# Nanobody recognition of a polyketide cyclase

The target is a polyketide cyclase from Nocardioidaceae.

Target sequence: MSFEYEHTVTTTATPGDVWALWSNVGCWHRWDPAVDQVAIEGHFGEGAAGTLVLTSGVEAPFILEIVEPCARYLDRVTLGDLVVRIDHQVKETAEGSEITVRTTIEGPAAEEVGPMVTADTPRALETLVAMAEKRP

Starting nanobody, numbered sequentially rather than by an antibody scheme: EVQLLESGGGEVQPGGSLRLSCAASGFAVSDVNMHWYRQAPGKQREWVSTIFPIGYLVYAESVKGRFTISRDNAKNTLYLQMSSLRAEDTAVYYCARPDEYVKGGHVWGQGTLVTVKP

All structures and effects on binding are a prediction model's estimates, presumably reasonable but not measured.

## 1. L57I/K103R

With L57I/K103R, the binder likely ranks above the starting design, and it becomes the incumbent. In CDR3, K103 hydrogen-bonds to the backbone of target H29, D32 and V35 and lies against P33 and T55. Arginine, whose guanidinium group is well suited to backbone carbonyls, keeps all of these contacts except the one with P33. Binder position 57, in CDR2, makes no lasting contact as either leucine or isoleucine. The contacts do not explain the gain, and neither change can be credited alone.

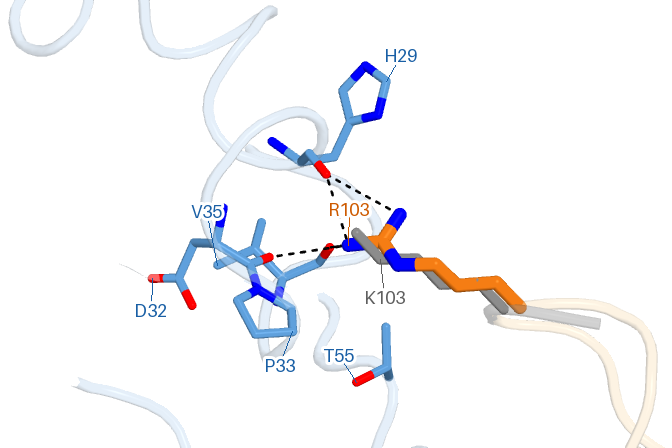
K103R beside target H29, D32, P33, V35 and T55, with the old side chain gray, the new one orange and target residues blue. Throughout, dashed lines are the polar contacts of just the one model drawn; the discussion ignores those that don't recur across predictions.

## 2. Y56K

Should Y56K be adopted, the target is expected to be held about as tightly as by the incumbent, which stays. Binder Y56, in CDR2, hydrogen-bonds to the backbone of target L79 and D81 and rests against L82, A109 and V113. With lysine, the binder docks differently and residue 56 meets target M116 instead. The tie therefore does not show that lysine can do the work of tyrosine in the original arrangement.

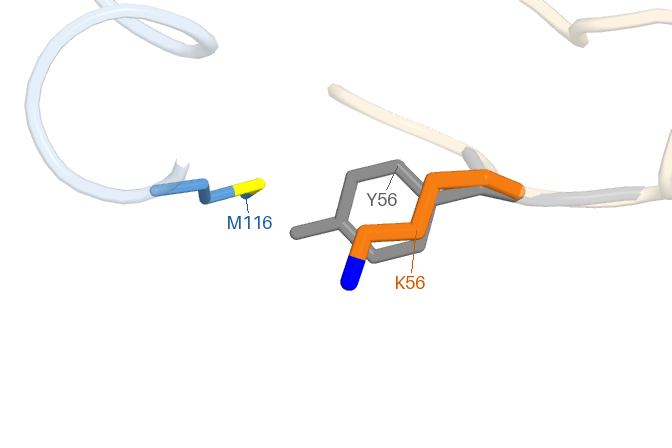
Y56K near target M116, with the old binder laid onto the new pose.

## 3. T50Y

As for T50Y, this design is predicted to bind far more loosely than the incumbent and is dropped. The small CDR2 threonine sits against target V58, whereas the tyrosine variant cannot be placed reliably on the target. A large aromatic ring probably lacks room where the binder lies so close to the target's strand.

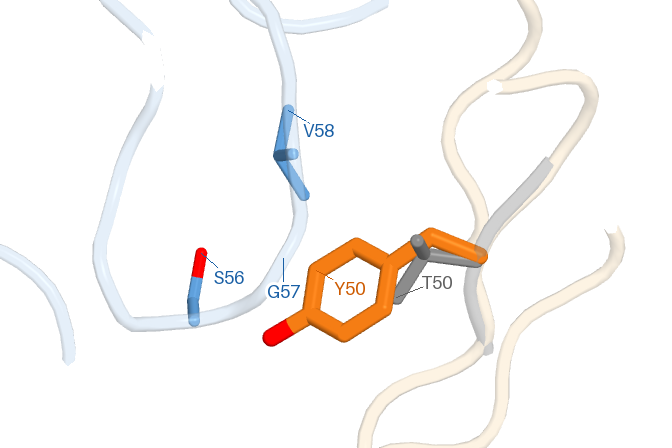
T50Y laid onto the earlier pose, beside target S56, G57 and V58.

## 4. F52L

Per the model, binding after F52L falls far below that of the incumbent, so F52 stays. This CDR2 ring spans two nonpolar target side chains, V58 on a strand and M116 on a helix. With leucine, no dependable binding arrangement emerges. Leucine is also hydrophobic, which suggests that the site needs the reach or flat face of the ring as well.

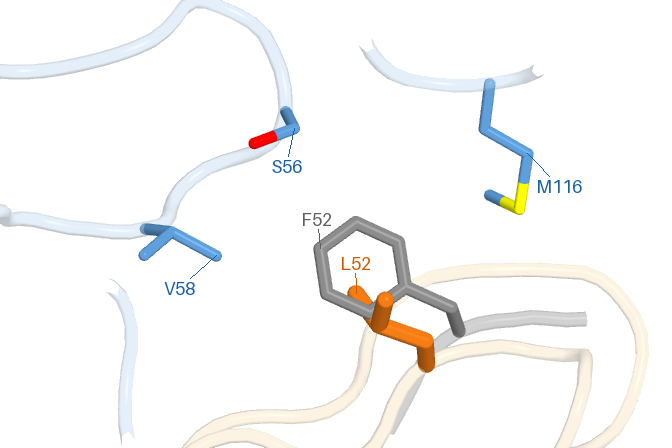
F52L with target S56, V58 and M116.

## 5. H35Y/V58W

Consider H35Y/V58W. The pair is predicted to hurt binding severely, and the incumbent stands. Binder H35, in CDR1, hydrogen-bonds to the backbone of target S56 and lies against G57. Binder V58, in CDR2, nestles against the target's own V58, L79 and G80. The variant's position on the target is uncertain. Both changes add bulk at close contacts, so crowding is plausible, but either could be responsible.

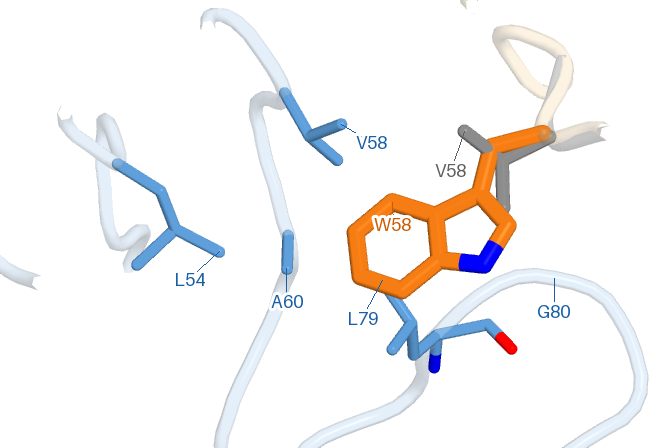
V58W laid onto the earlier pose, among target L54, V58, A60, L79 and G80.

## 6. H35T/Y56H

The H35T/Y56H variant's predicted affinity decreases sharply from the incumbent's, and neither change is kept. Binder H35 and Y56 bond to separate stretches of target backbone, the first at S56 and the second at L79 and D81. Their replacements can form hydrogen bonds but are shorter and may not reach the same partners. The model offers no trustworthy complex in which to check this, and the two effects cannot be separated.

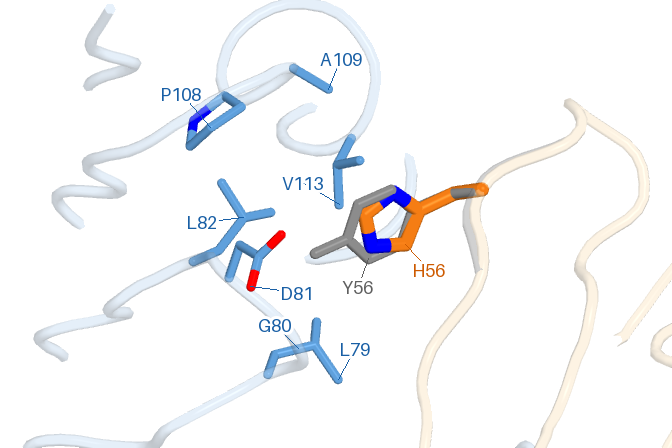
Y56H laid onto the earlier pose, near target L79, D81, L82, A109 and V113.

## 7. V58I

With V58I, the binder likely ranks far below the incumbent, so valine remains. Isoleucine adds just one carbon at the contact with target V58, L79 and G80, yet the model no longer settles on a way to dock the binder. A closely fitted space is the likely reason, and it would also be consistent with the tryptophan-bearing design 5.

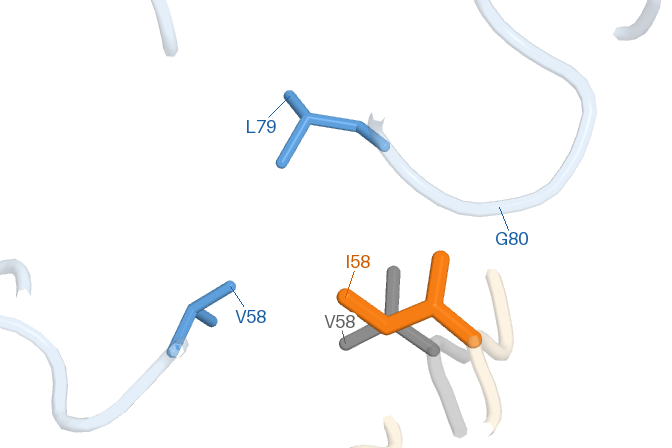
Binder change V58I with target V58, L79 and G80.

## 8. R103H

Should R103H be adopted, the target is expected to be held more weakly, so the incumbent keeps arginine. R103 reaches the backbone of target H29, D32 and V35 while leaning on T55. The histidine variant has no reliable placement. Histidine is shorter and mostly uncharged at neutral pH, so it probably cannot engage this cluster of backbone groups as lysine and arginine both do.

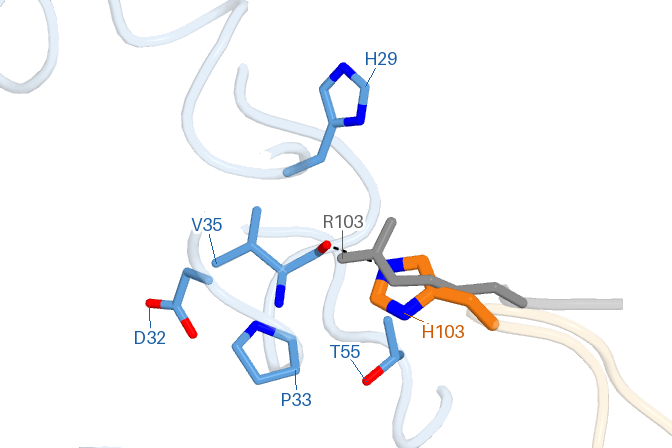
R103H with target H29, D32, P33, V35 and T55.

## 9. H106L

As for H106L, this design is predicted to bind more tightly and becomes the incumbent. Binder H106, in CDR3, only grazes target G57, and leucine makes no persistent contact with the target. Direct contacts thus leave the improvement unexplained. An influence on the shape of CDR3 is one possibility.

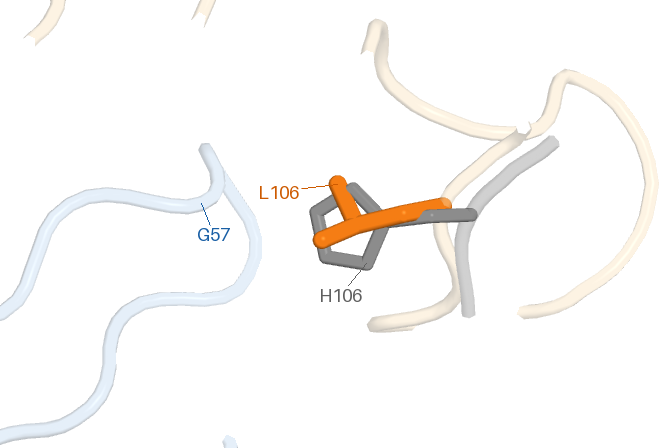
H106L near target G57.

## 10. H35Y/Y56K

Per the model, binding after H35Y/Y56K drops far below the incumbent's, and the pair is discarded. In the incumbent, H35 bonds to the backbone of target S56, and Y56 to that of target L79, D81 and L82. The variant yields no credible complex. Y56K alone is tolerated in design 2, so suspicion falls on H35Y, although that tolerance involves a different docking arrangement and an earlier incumbent.

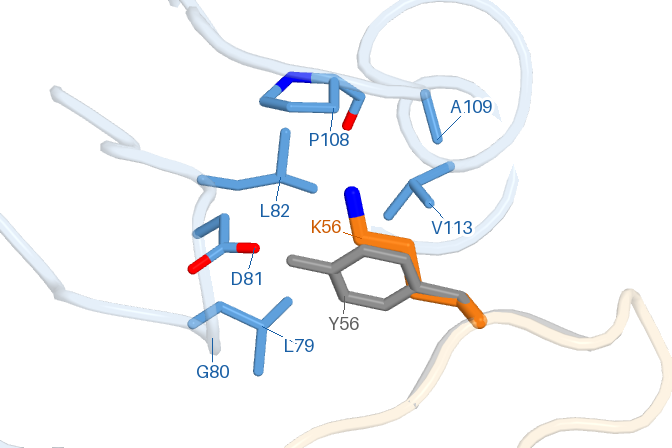
Y56K laid onto the earlier pose, near target L79, D81, L82, A109 and V113.

## 11. N33Y

Consider N33Y. It is predicted to help binding greatly, and this design takes over as the incumbent. The CDR1 asparagine hydrogen-bonds to the backbone of target S56. Tyrosine gives up that bond and instead lies against target S56 and V58.

The surrounding interface adjusts. Binder F52 gains contact with target L79, and binder P53 and I54 both reach target M116. Meanwhile, binder W47 and V58 lose touch with target V58, and binder Y56 stops packing against target L79 while still bonding to its backbone. The broad ring and the redistributed nonpolar contacts appear to be worth more than the lost hydrogen bond.

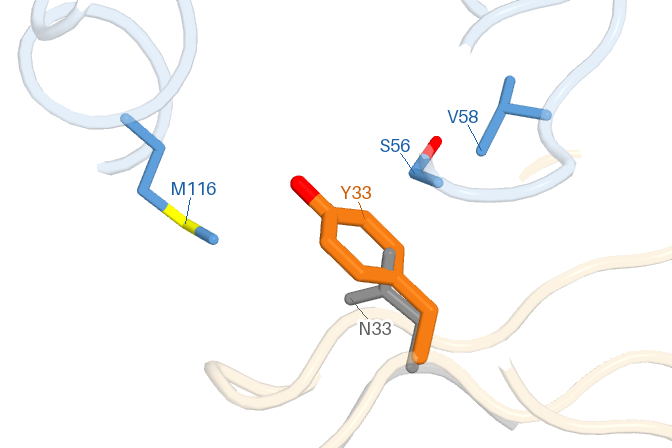
N33Y with target S56, V58 and M116.

## 12. Y33T/Y56N

The Y33T/Y56N variant's computed affinity decreases steeply, leaving the incumbent in place. Two binder rings disappear together: Y33 from target S56 and V58, and Y56 from target L82, A109 and V113. Small polar side chains would presumably cover these largely nonpolar surfaces poorly. The variant's binding geometry is unresolved, however, and so is each change's share of the loss.

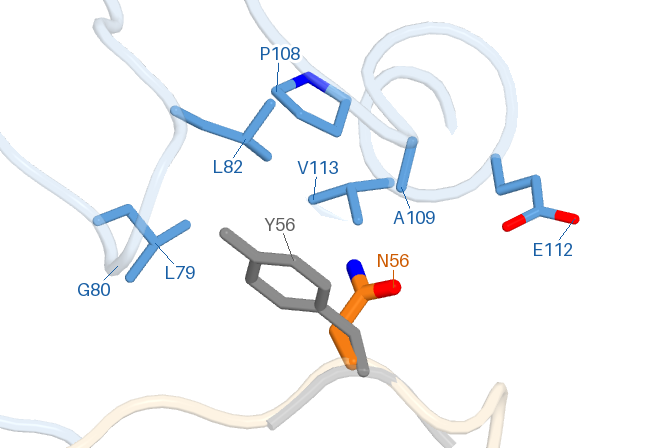
Y56N laid onto the earlier pose, near target L79, L82, A109 and V113.

## 13. L106N

With L106N, the binder likely ranks below the incumbent, and leucine is retained. L106 now just brushes target S56 and G57, while asparagine has no stable contact. Elsewhere, binder P98 loses its contact with target S56, and binder Y56 regains packing against target L79. Leucine outranks both histidine and asparagine here, perhaps because a nonpolar side chain helps to position CDR3.

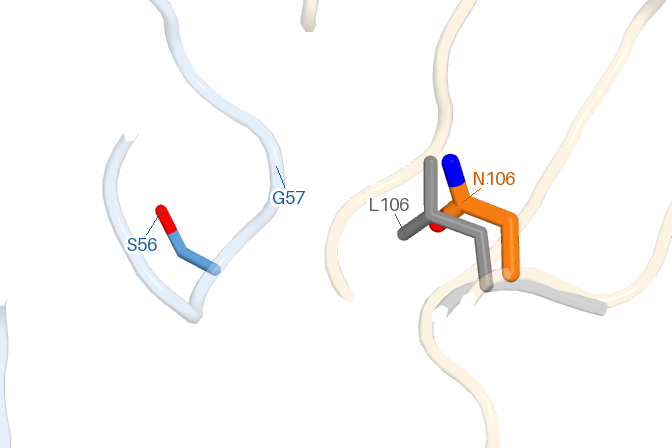
L106N near target S56 and G57.

## 14. F52Y/Y56W

Should F52Y/Y56W be adopted, the target is expected to be held far more weakly, so the incumbent is unchanged. Binder F52 sits among target V58, L79 and M116, where an added hydroxyl might lack room or a polar partner. At binder position 56, tryptophan removes the hydroxyl and brings a larger ring to target L82, A109 and V113. Either change could disturb the fit, and the model cannot dock the variant with any certainty.

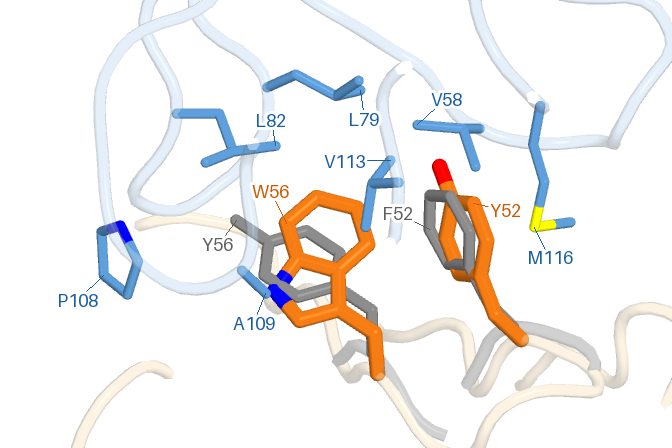
F52Y and Y56W with target V58, L79, L82, A109, V113 and M116.

## 15. R103K

As for R103K, this design is predicted to bind much like the incumbent, which keeps its place. Lysine retains the hydrogen bond to the backbone of target H29 and the contact with T55, loses the bonds to D32 and V35, and adds contact with P33. Either long, positively charged side chain seems to serve. The tie hints that L57I contributes to the gain in design 1, although the binder has since changed elsewhere.

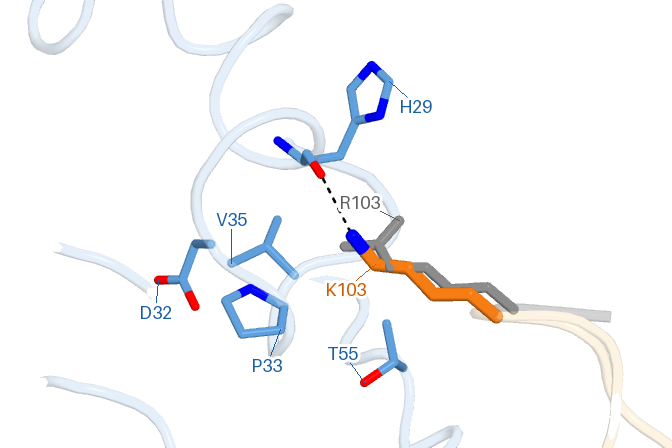
R103K with target H29, D32, P33, V35 and T55.

## 16. Y56T/R103Y

Per the model, binding after Y56T/R103Y moves sharply downward from the incumbent, and the pair is not kept. Threonine lacks the reach with which binder Y56 spans target L82, A109 and V113. Tyrosine lacks the charge and flexibility that binder R103 brings to the backbone of target H29, D32 and V35. Both losses may matter, but no reliable complex emerges and neither change is tested alone.

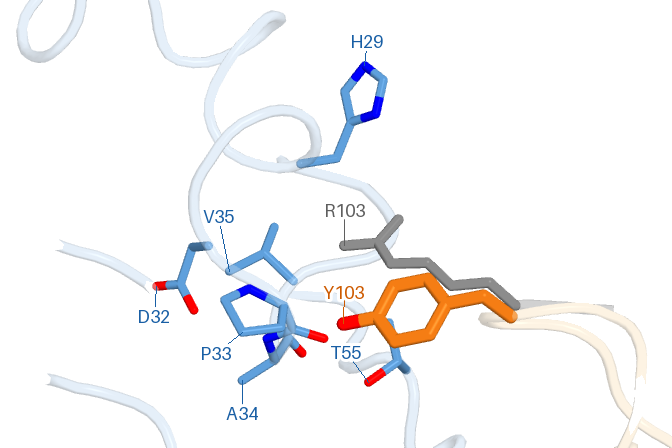
R103Y laid onto the earlier pose, near target H29, D32, P33, V35 and T55.

## What the target asks of a binder

The best design overall is design 11, which carries N33Y/L57I/K103R/H106L. It is predicted to bind far better than the starting nanobody, and its interface is modelled with confidence.

Final sequence: EVQLLESGGGEVQPGGSLRLSCAASGFAVSDVYMHWYRQAPGKQREWVSTIFPIGYIVYAESVKGRFTISRDNAKNTLYLQMSSLRAEDTAVYYCARPDEYVRGGLVWGQGTLVTVKP

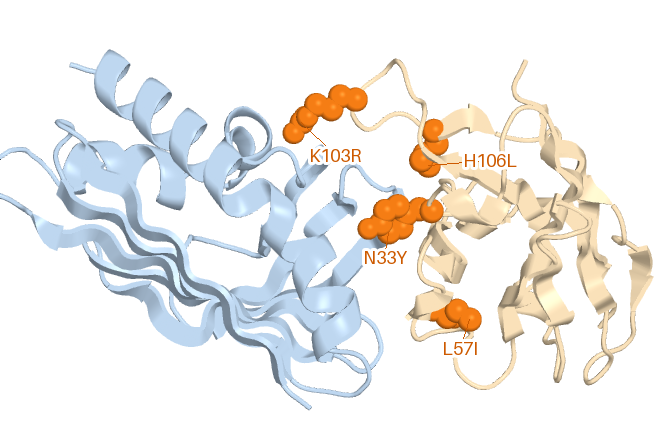
The final complex, with the target pale blue, the binder pale orange and side chains that differ from the start as orange spheres.

The predictions favor aromatic cover for the target's nonpolar patch at V58, L79 and M116, supplied by tyrosine at binder position 33 and phenylalanine at 52, with P53 and I54 alongside. Next to these rings they favor compact side chains, threonine at 50 and valine at 58. At the edge of the interface they prefer leucine at 106, despite its slight contact.

Polar recognition is directed mostly at the target's backbone. Binder position 103 does best with a long cation, either arginine or lysine. Binder Y56 combines backbone hydrogen bonds with nonpolar packing, although lysine ties with it in another docking arrangement. Binder H35 bonds to target S56 and seems worth keeping, though it is only ever changed as part of a pair. The framework adds untested contacts, from Y37, W47 and K64 to target G57, E59 and D81 respectively, the last a salt bridge.

The predictions disfavor added bulk at binder positions 50 and 58, leucine at 52, histidine at 103, the polar residues tried at 106, and every paired change that alters H35 or Y56. Even a conservative change such as V58I can carry a large predicted cost against this target.